Designing a minibinder against the repressor CsoR

A tyrosine sits on a helix of CsoR, with its broad ring and hydrogen-bonding hydroxyl set among both nonpolar and charged neighbors. This protein, a copper-sensing transcriptional repressor from Ruegeria profundi, is the target for a 92-residue helical minibinder. All structures here are computed, and every statement about binding is a prediction drawn from a modeled interface, not a measurement.

Target sequence: MTLDTRNSHPQISARLKRANGHLAKVIQMLDDQAPPADIAQQLFAVEKAIAIAKRVLIYDHIEHCLSPDGQSDSPDIESLKTITKYL

Starting binder sequence: DEIEDLIALLRHFIDEIYEVAEAFANGEMSRDEAIDELEDIVKAIKRIIAYGRKRAKKSSKKEARKGAERLLNFLLEAADEAYMEALEKLNQ

Backbone model:
Amino acid sequence: MTLDTRNSHPQISARLKRANGHLAKVIQMLDDQAPPADIAQQLFAVEKAIAIAKRVLIYDHIEHCLSPDGQSDSPDIESLKTITKYL
Amino acid sequence: DEIEDLIALLRHFIDEIYEVAEAFANGEMSRDEAIDELEDIVKAIKRIIAYGRKRAKKSSKKEARKGAERLLNFLLEAADEAYMEALEKLNQ
């Protein structure tokens, strides 16, 4: 983690915290033997929320590395190749 | 070397355009979600191309500059084609 933090990191953290709370509710549904279709629907929503947080993280990194104002004299293109594998 | 890495990133994102269209066609994503993802992808592609053009202009070799610019222009056209095909699928 560099000192150059993005405004989006608090947003990403908030999204992940909400998804974590939602996941805990899904675990409770399993413990309560809720109908499998209801559990699957809620788990799908958690999966999508996590995927959104991941996309925000990765695209913000790309923007930071390639922005003229990002202050990277020689942007680490290999790091971009690495991080985009997780999209 | 740097330009080849950028080209690999561009090819990756062009493939992502097609994957979004397929996810929509398979019912895995709504039309609004697909539009949002396509807009993110296109924005990334344009940033990568703009950076690549800036870097190509710093090359001292005229033939290397011309070659890089031709590749970047070709990939931009490929991305535009992929985007238009994806939009057509979203409108079916």

Each variant is built on the working design, the best sequence so far, and compared with it. Mutations always refer to the binder. The starting sequence is the first working design, and it cannot be placed on the target with confidence.

S60K puts a long, positive lysine in a binder loop, and predicted affinity is essentially unchanged. Neither version settles into a reliable position on the target, so there are no contacts to compare. The serine stays.

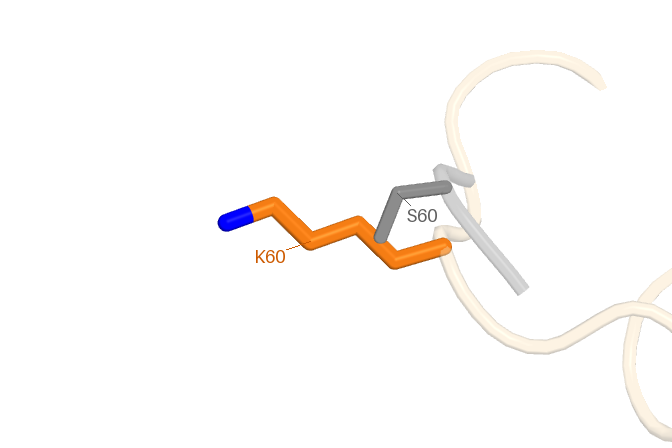
S60K has no target residue near enough to draw; in the close-ups, the old side chain is gray, the new one orange and target residues blue. Dashes in these pictures mark polar contacts in a single prediction; the text goes by what most predictions agree on, which may be fewer bonds.

I41A, in the binder's second helix, is expected to hurt. The complex is uncertain both before and after, so contacts cannot explain the decline. Trimming isoleucine to a methyl group may remove nonpolar bulk that the helix or a potential interface needs, and the mutation is dropped.

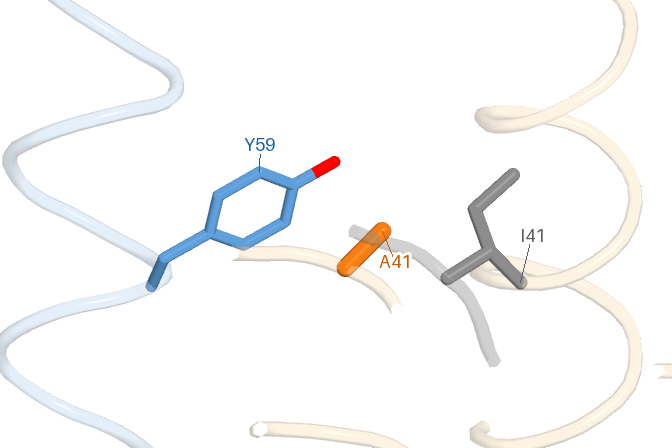
I41A is shown with target Y59.

With F13L+D40M, predicted affinity increases, and this variant becomes the working design. A credible complex now appears. L13, in the first helix, packs against target I62, while M40, in the second, lies against target V56 and Y59. A smaller aliphatic group at 13 and a flexible, uncharged one at 40 plausibly suit this nonpolar patch better than a rigid ring and a carboxylate. Because the mutations arrive together, neither can be credited alone.

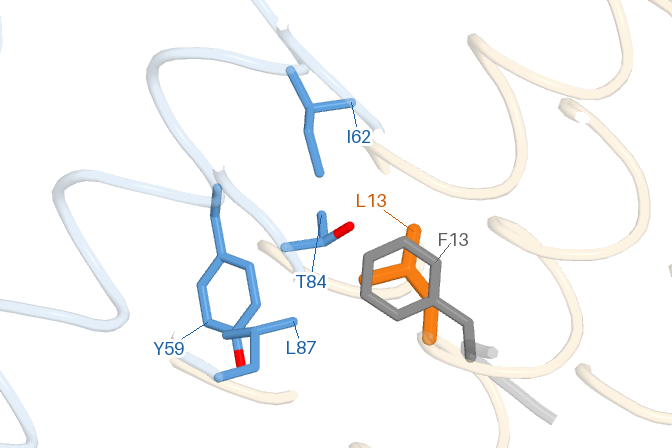
F13L is shown with target Y59, I62, T84 and L87.

For E28S+M40A, predicted affinity is much lower. In the working design, the binder's loop residue E28 rests against target F44 and K48, and M40 covers V56 and Y59. With both side chains shortened, the model no longer finds a dependable docking arrangement. Lost packing is a likely cause, though the two contributions cannot be separated. E28 and M40 remain.

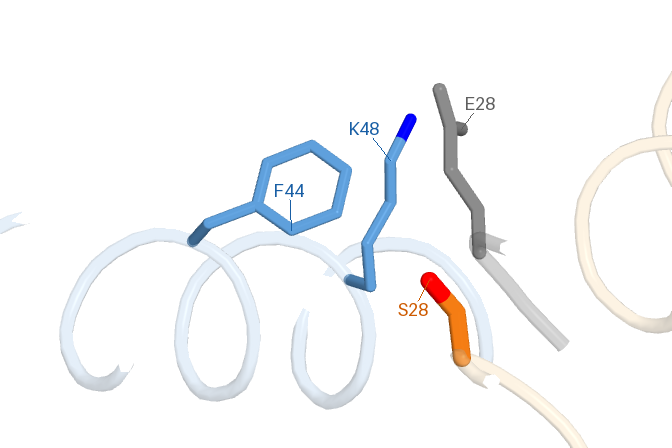
E28S is shown with target F44 and K48.

E37S, in the second helix, decreases predicted affinity. The glutamate packs against target R55 and Y59, forming a salt bridge with the arginine and a hydrogen bond with the tyrosine. Serine is short and neutral, and only grazes Y59. Elsewhere, binder E16 picks up a salt bridge to R55, and binder M29 and E33 reach target I52. These gains apparently do not make up for the loss, so the glutamate is kept.

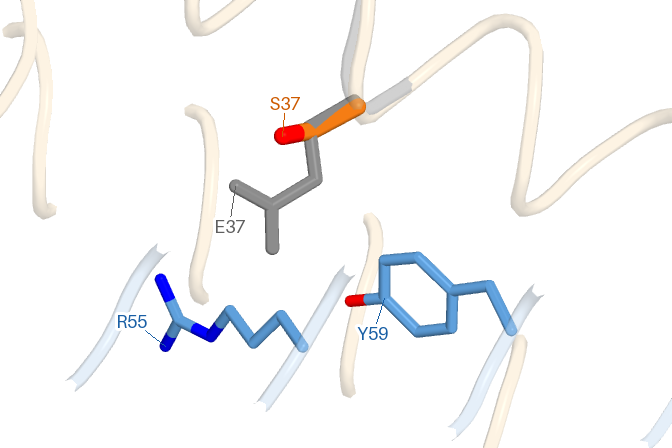
E37S is shown with target R55 and Y59.

A44L is expected to hurt. The alanine, on the second helix, packs against target I62, and with leucine in its place the binding arrangement becomes uncertain. Leucine would normally be a good partner for isoleucine, but a contact made by a mere methyl group suggests that the backbones are already close, with little room for more.

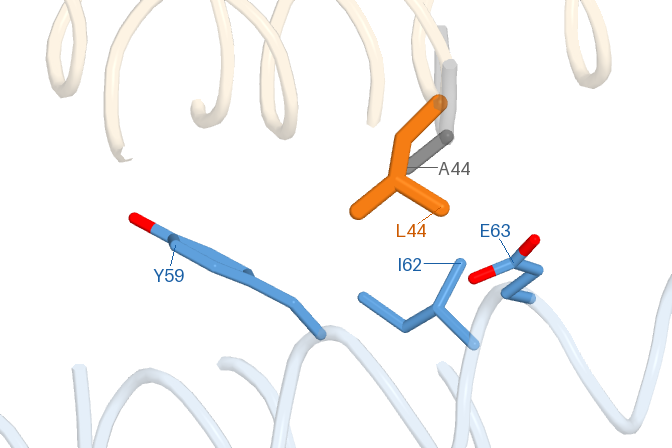
A44L is shown with target Y59, I62 and E63.

Predicted affinity is lower for E37W+A44V. The glutamate's links to target R55 and Y59 and the alanine's contact with I62 give way to a complex that cannot be modeled reliably. Tryptophan is bulky and cannot form a salt bridge, while valine adds a branch next to the backbone. Either could be responsible, and neither is kept.

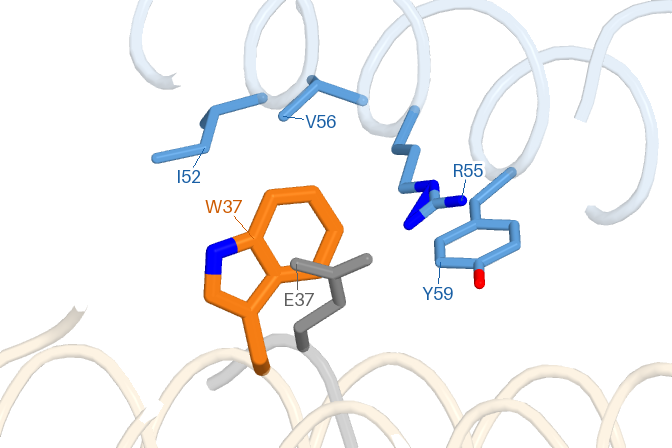
E37W is shown with target I52, R55, V56 and Y59.

With A44M, predicted affinity decreases sharply. Again the alanine's packing on target I62 is lost along with any well-defined complex. Even a flexible side chain does not seem to fit. Every larger residue tried here belongs to a poorer variant, which supports the inference that position 44 needs to stay small.

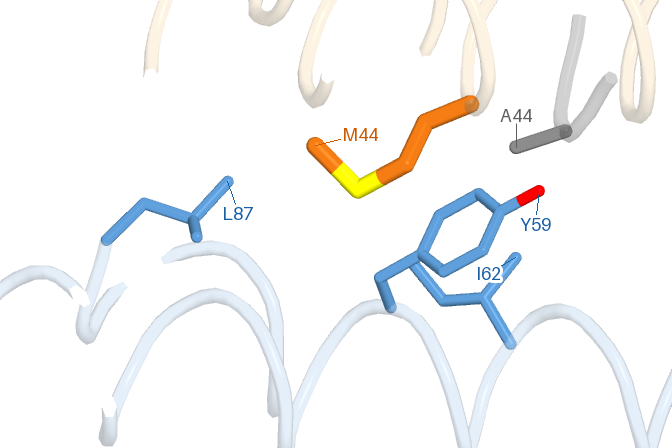
A44M is shown with target Y59, I62 and L87.

M29L+E37V leaves predicted affinity about the same. In the binder's loop, M29 only brushes target R55, whereas L29 packs against I52. V37 gives up the glutamate's salt bridge and hydrogen bond, making just light contact with target I52 and Y59. Binder R47 gains target S67, while binder L9 loses L80 and H12 loses T84. New nonpolar contact may offset the losses, so the polar links at 37 are not indispensable in every setting. The working design is unchanged.

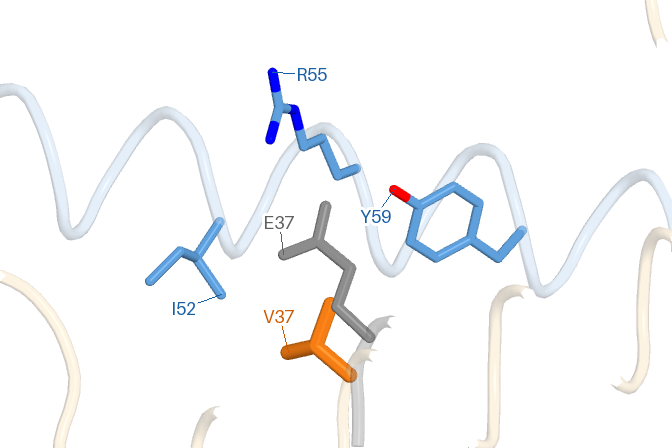
E37V is shown with target I52, R55 and Y59.

R47I, in the second helix, makes little difference to predicted affinity. The arginine packs against target E63, L66 and P68 and forms a salt bridge with E63. Isoleucine still packs on E63 and L66 but loses the rest, and binder H12 slips off target T84. This suggests that packing matters more here than charge, perhaps because an exposed salt bridge competes with water. With no gain, R47 stays.

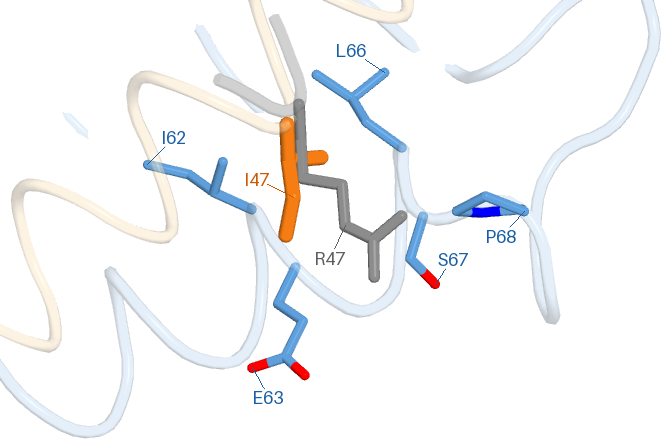
R47I is shown with target I62, E63, L66, S67 and P68.

L9I is expected to help, and it enters the working design. This first-helix leucine packs against target L80 and T84. Isoleucine keeps L80 and exchanges T84 for K81, while binder H12 also loses its contact with T84. The two side chains are isomers, so the benefit probably comes from shape: branching nearer the backbone may fit better between L80 and the nonpolar stem of K81.

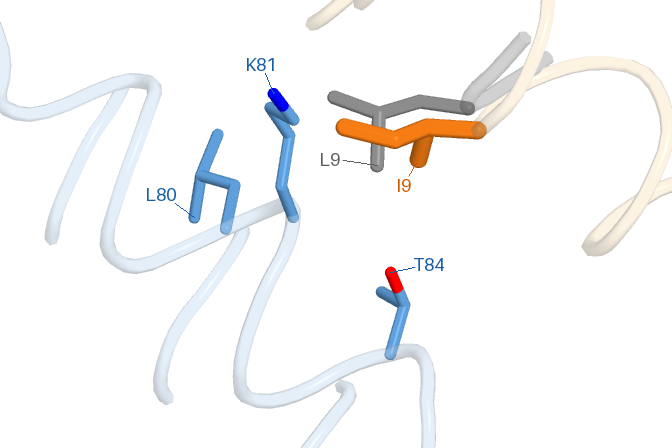
L9I is shown with target L80, K81 and T84.

After I9Y, predicted affinity is far lower. The isoleucine's contacts with target L80 and K81 disappear, and the binder has no convincing placement. A site that accepts leucine and prefers isoleucine is probably too confined for a long, rigid ring with a polar tip. I9 is retained.

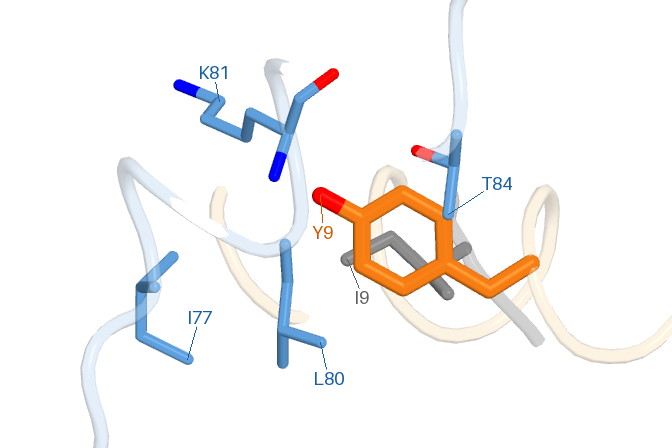
I9Y is shown with target I77, L80, K81 and T84.

D5N+E16D, both in the first helix, is expected to hurt. D5 packs on target K81 and forms a salt bridge with it, despite lying near the like-charged target E78. Neutral N5 scarcely reaches K81. At 16, glutamate packs against target L87, while the shorter aspartate instead packs on Y59 and hydrogen bonds to it.

The effects spread: binder L6 loses target I77, I9 moves from L80 and K81 to T84, and M29 gains I52. The first helix seems to have lost part of its grip, though neither mutation can be singled out. Both are discarded.

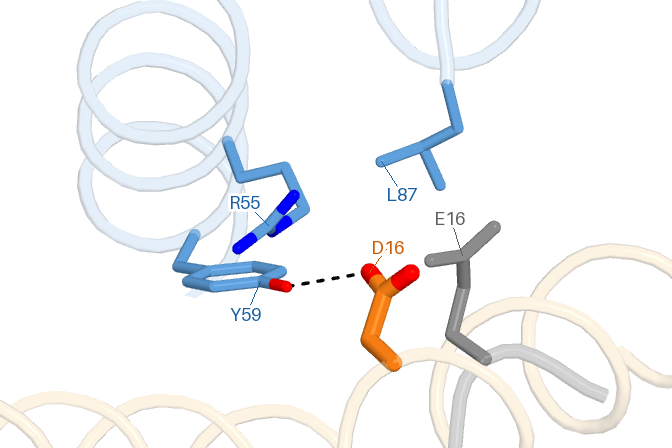
E16D is shown with target R55, Y59 and L87.

Y51W, in the second helix, lowers predicted affinity. Tyrosine packs against target L66, P75 and I77, and tryptophan keeps these and adds D76. The contacts do not explain the decline, but they show that touching more of the target need not help. The tyrosine stays.

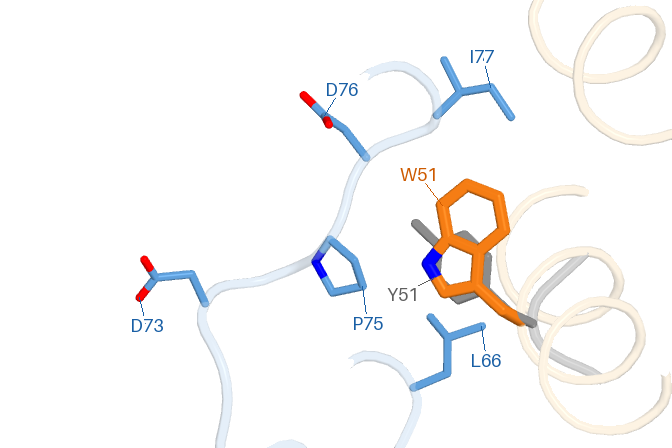
Y51W is shown with target L66, D73, P75, D76 and I77.

Predicted affinity decreases with L13P. In the current complex, leucine touches both target Y59 and I62, while proline keeps only Y59. Binder E2 and L6 lose target I77, and E28 loses K48. In return, binder H12 gains T84, and E16 packs and forms a salt bridge with R55. Proline lacks the backbone NH that a helix uses for hydrogen bonding, so distortion of the first helix could account for these scattered changes. L13 remains.

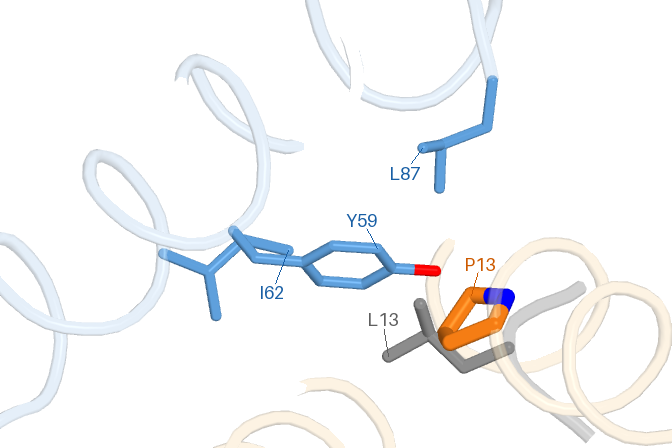
L13P is shown with target Y59, I62 and L87.

K43R, in the second helix, increases predicted affinity and is carried forward. Lysine packs on target E63 and forms a salt bridge with it. Arginine preserves the bridge, though not the packing in this model. New hydrogen bonds appear from binder R47 to the backbone of E63 and from binder E16 to target Y59. Arginine's broad guanidinium group may pair with the carboxylate in a geometry that lets other residues settle.

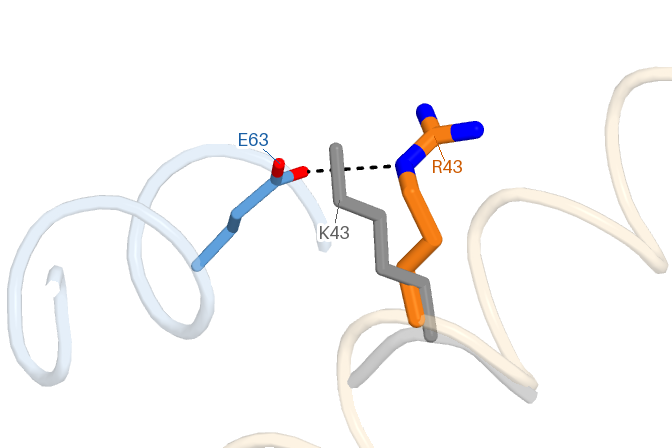
K43R is shown with target E63.

For H12K, predicted affinity is higher, and the lysine joins the working design. The first-helix histidine packs against target L87. Lysine instead donates a hydrogen bond to the backbone of target T84, while binder E16 loses its bond to Y59. Carbonyls near the end of a helix often lack partners, so a long side chain with a positive tip is plausibly well suited here.

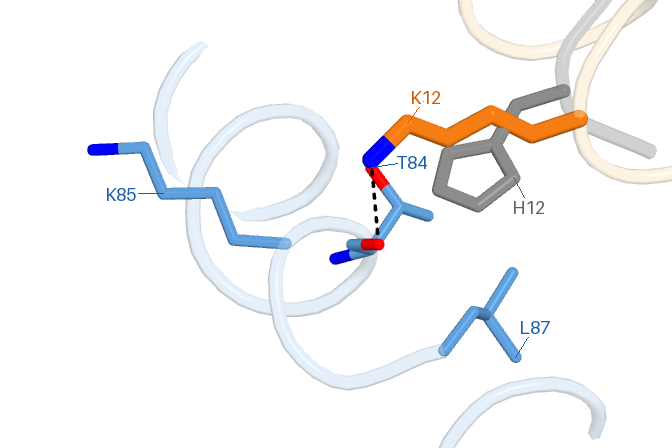
H12K is shown with target T84, K85 and L87.

I41F is expected to hurt badly. Isoleucine packs against target Y59, whereas phenylalanine lies against R55. Binder L13 also loses Y59, and E37 loses both its packing and its hydrogen bond there. Binder R43 gains packing and a hydrogen bond with Y59, and K12 gains L87, evidently without compensating. The ring seems to disturb the arrangement around the tyrosine. Since alanine also fared worse in the starting sequence, a medium-sized side chain appears to fit best, and I41 stays.

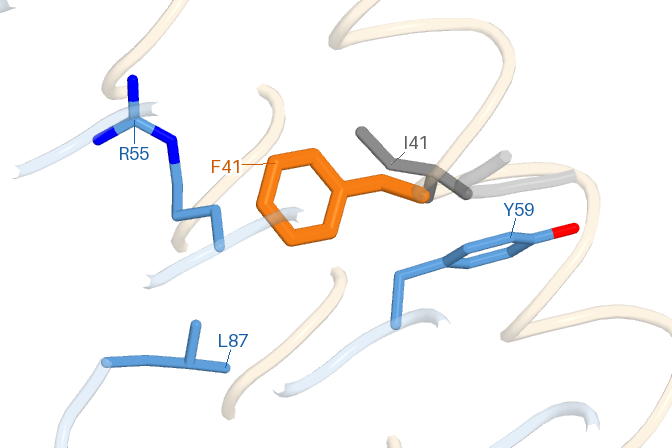
I41F is shown with target R55, Y59 and L87.

The best design overall carries L9I+H12K+F13L+D40M+K43R. Its predicted affinity is much higher than that of the starting sequence, and its interface is modeled with confidence.

Final binder sequence: DEIEDLIAILRKLIDEIYEVAEAFANGEMSRDEAIDELEMIVRAIKRIIAYGRKRAKKSSKKEARKGAERLLNFLLEAADEAYMEALEKLNQ

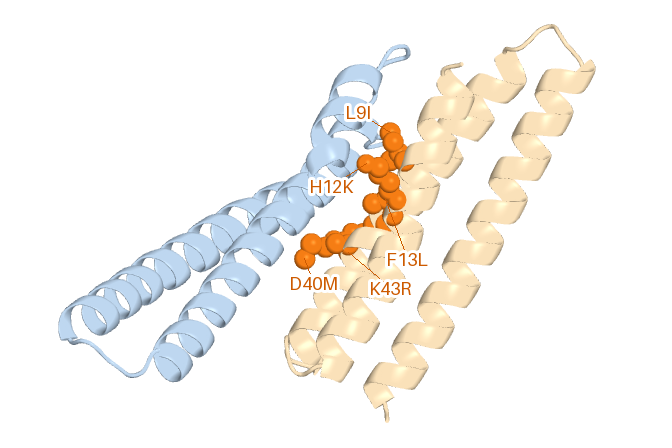
The final complex is shown with the target in pale blue, the binder in pale orange and the side chains that differ from the start as orange spheres.

The predictions favor a closely fitted nonpolar center around target V56, Y59 and I62. The binder supplies it with leucine at 13, methionine at 40, isoleucine at 41 and a small alanine at 44, with I48 extending the packing to target L66. Farther along, binder Y51 covers target L66, P75 and I77, binder E2 and L6 also meet I77, and a compact, branched I9 fits against L80 and K81. Binder E28 rests on target F44 and K48, and E16 on L87.

Around this center, the models favor complementary polar groups: aspartate at 5 for target K81, glutamate at 37 for R55 and Y59, arginine at 43 for E63, and lysine at 12 for the backbone of T84. Position 47 is more tolerant, accepting isoleucine about as well as arginine, and valine is tolerated at 37 when accompanied by M29L.

The predictions argue against aromatic rings at 9 and 41, tryptophan at 51, enlarging 44, proline at 13, serine at 37, alanine at 41, and shortening 28 and 40 together. In these models, CsoR rewards modest changes of shape and polar reach more than added bulk.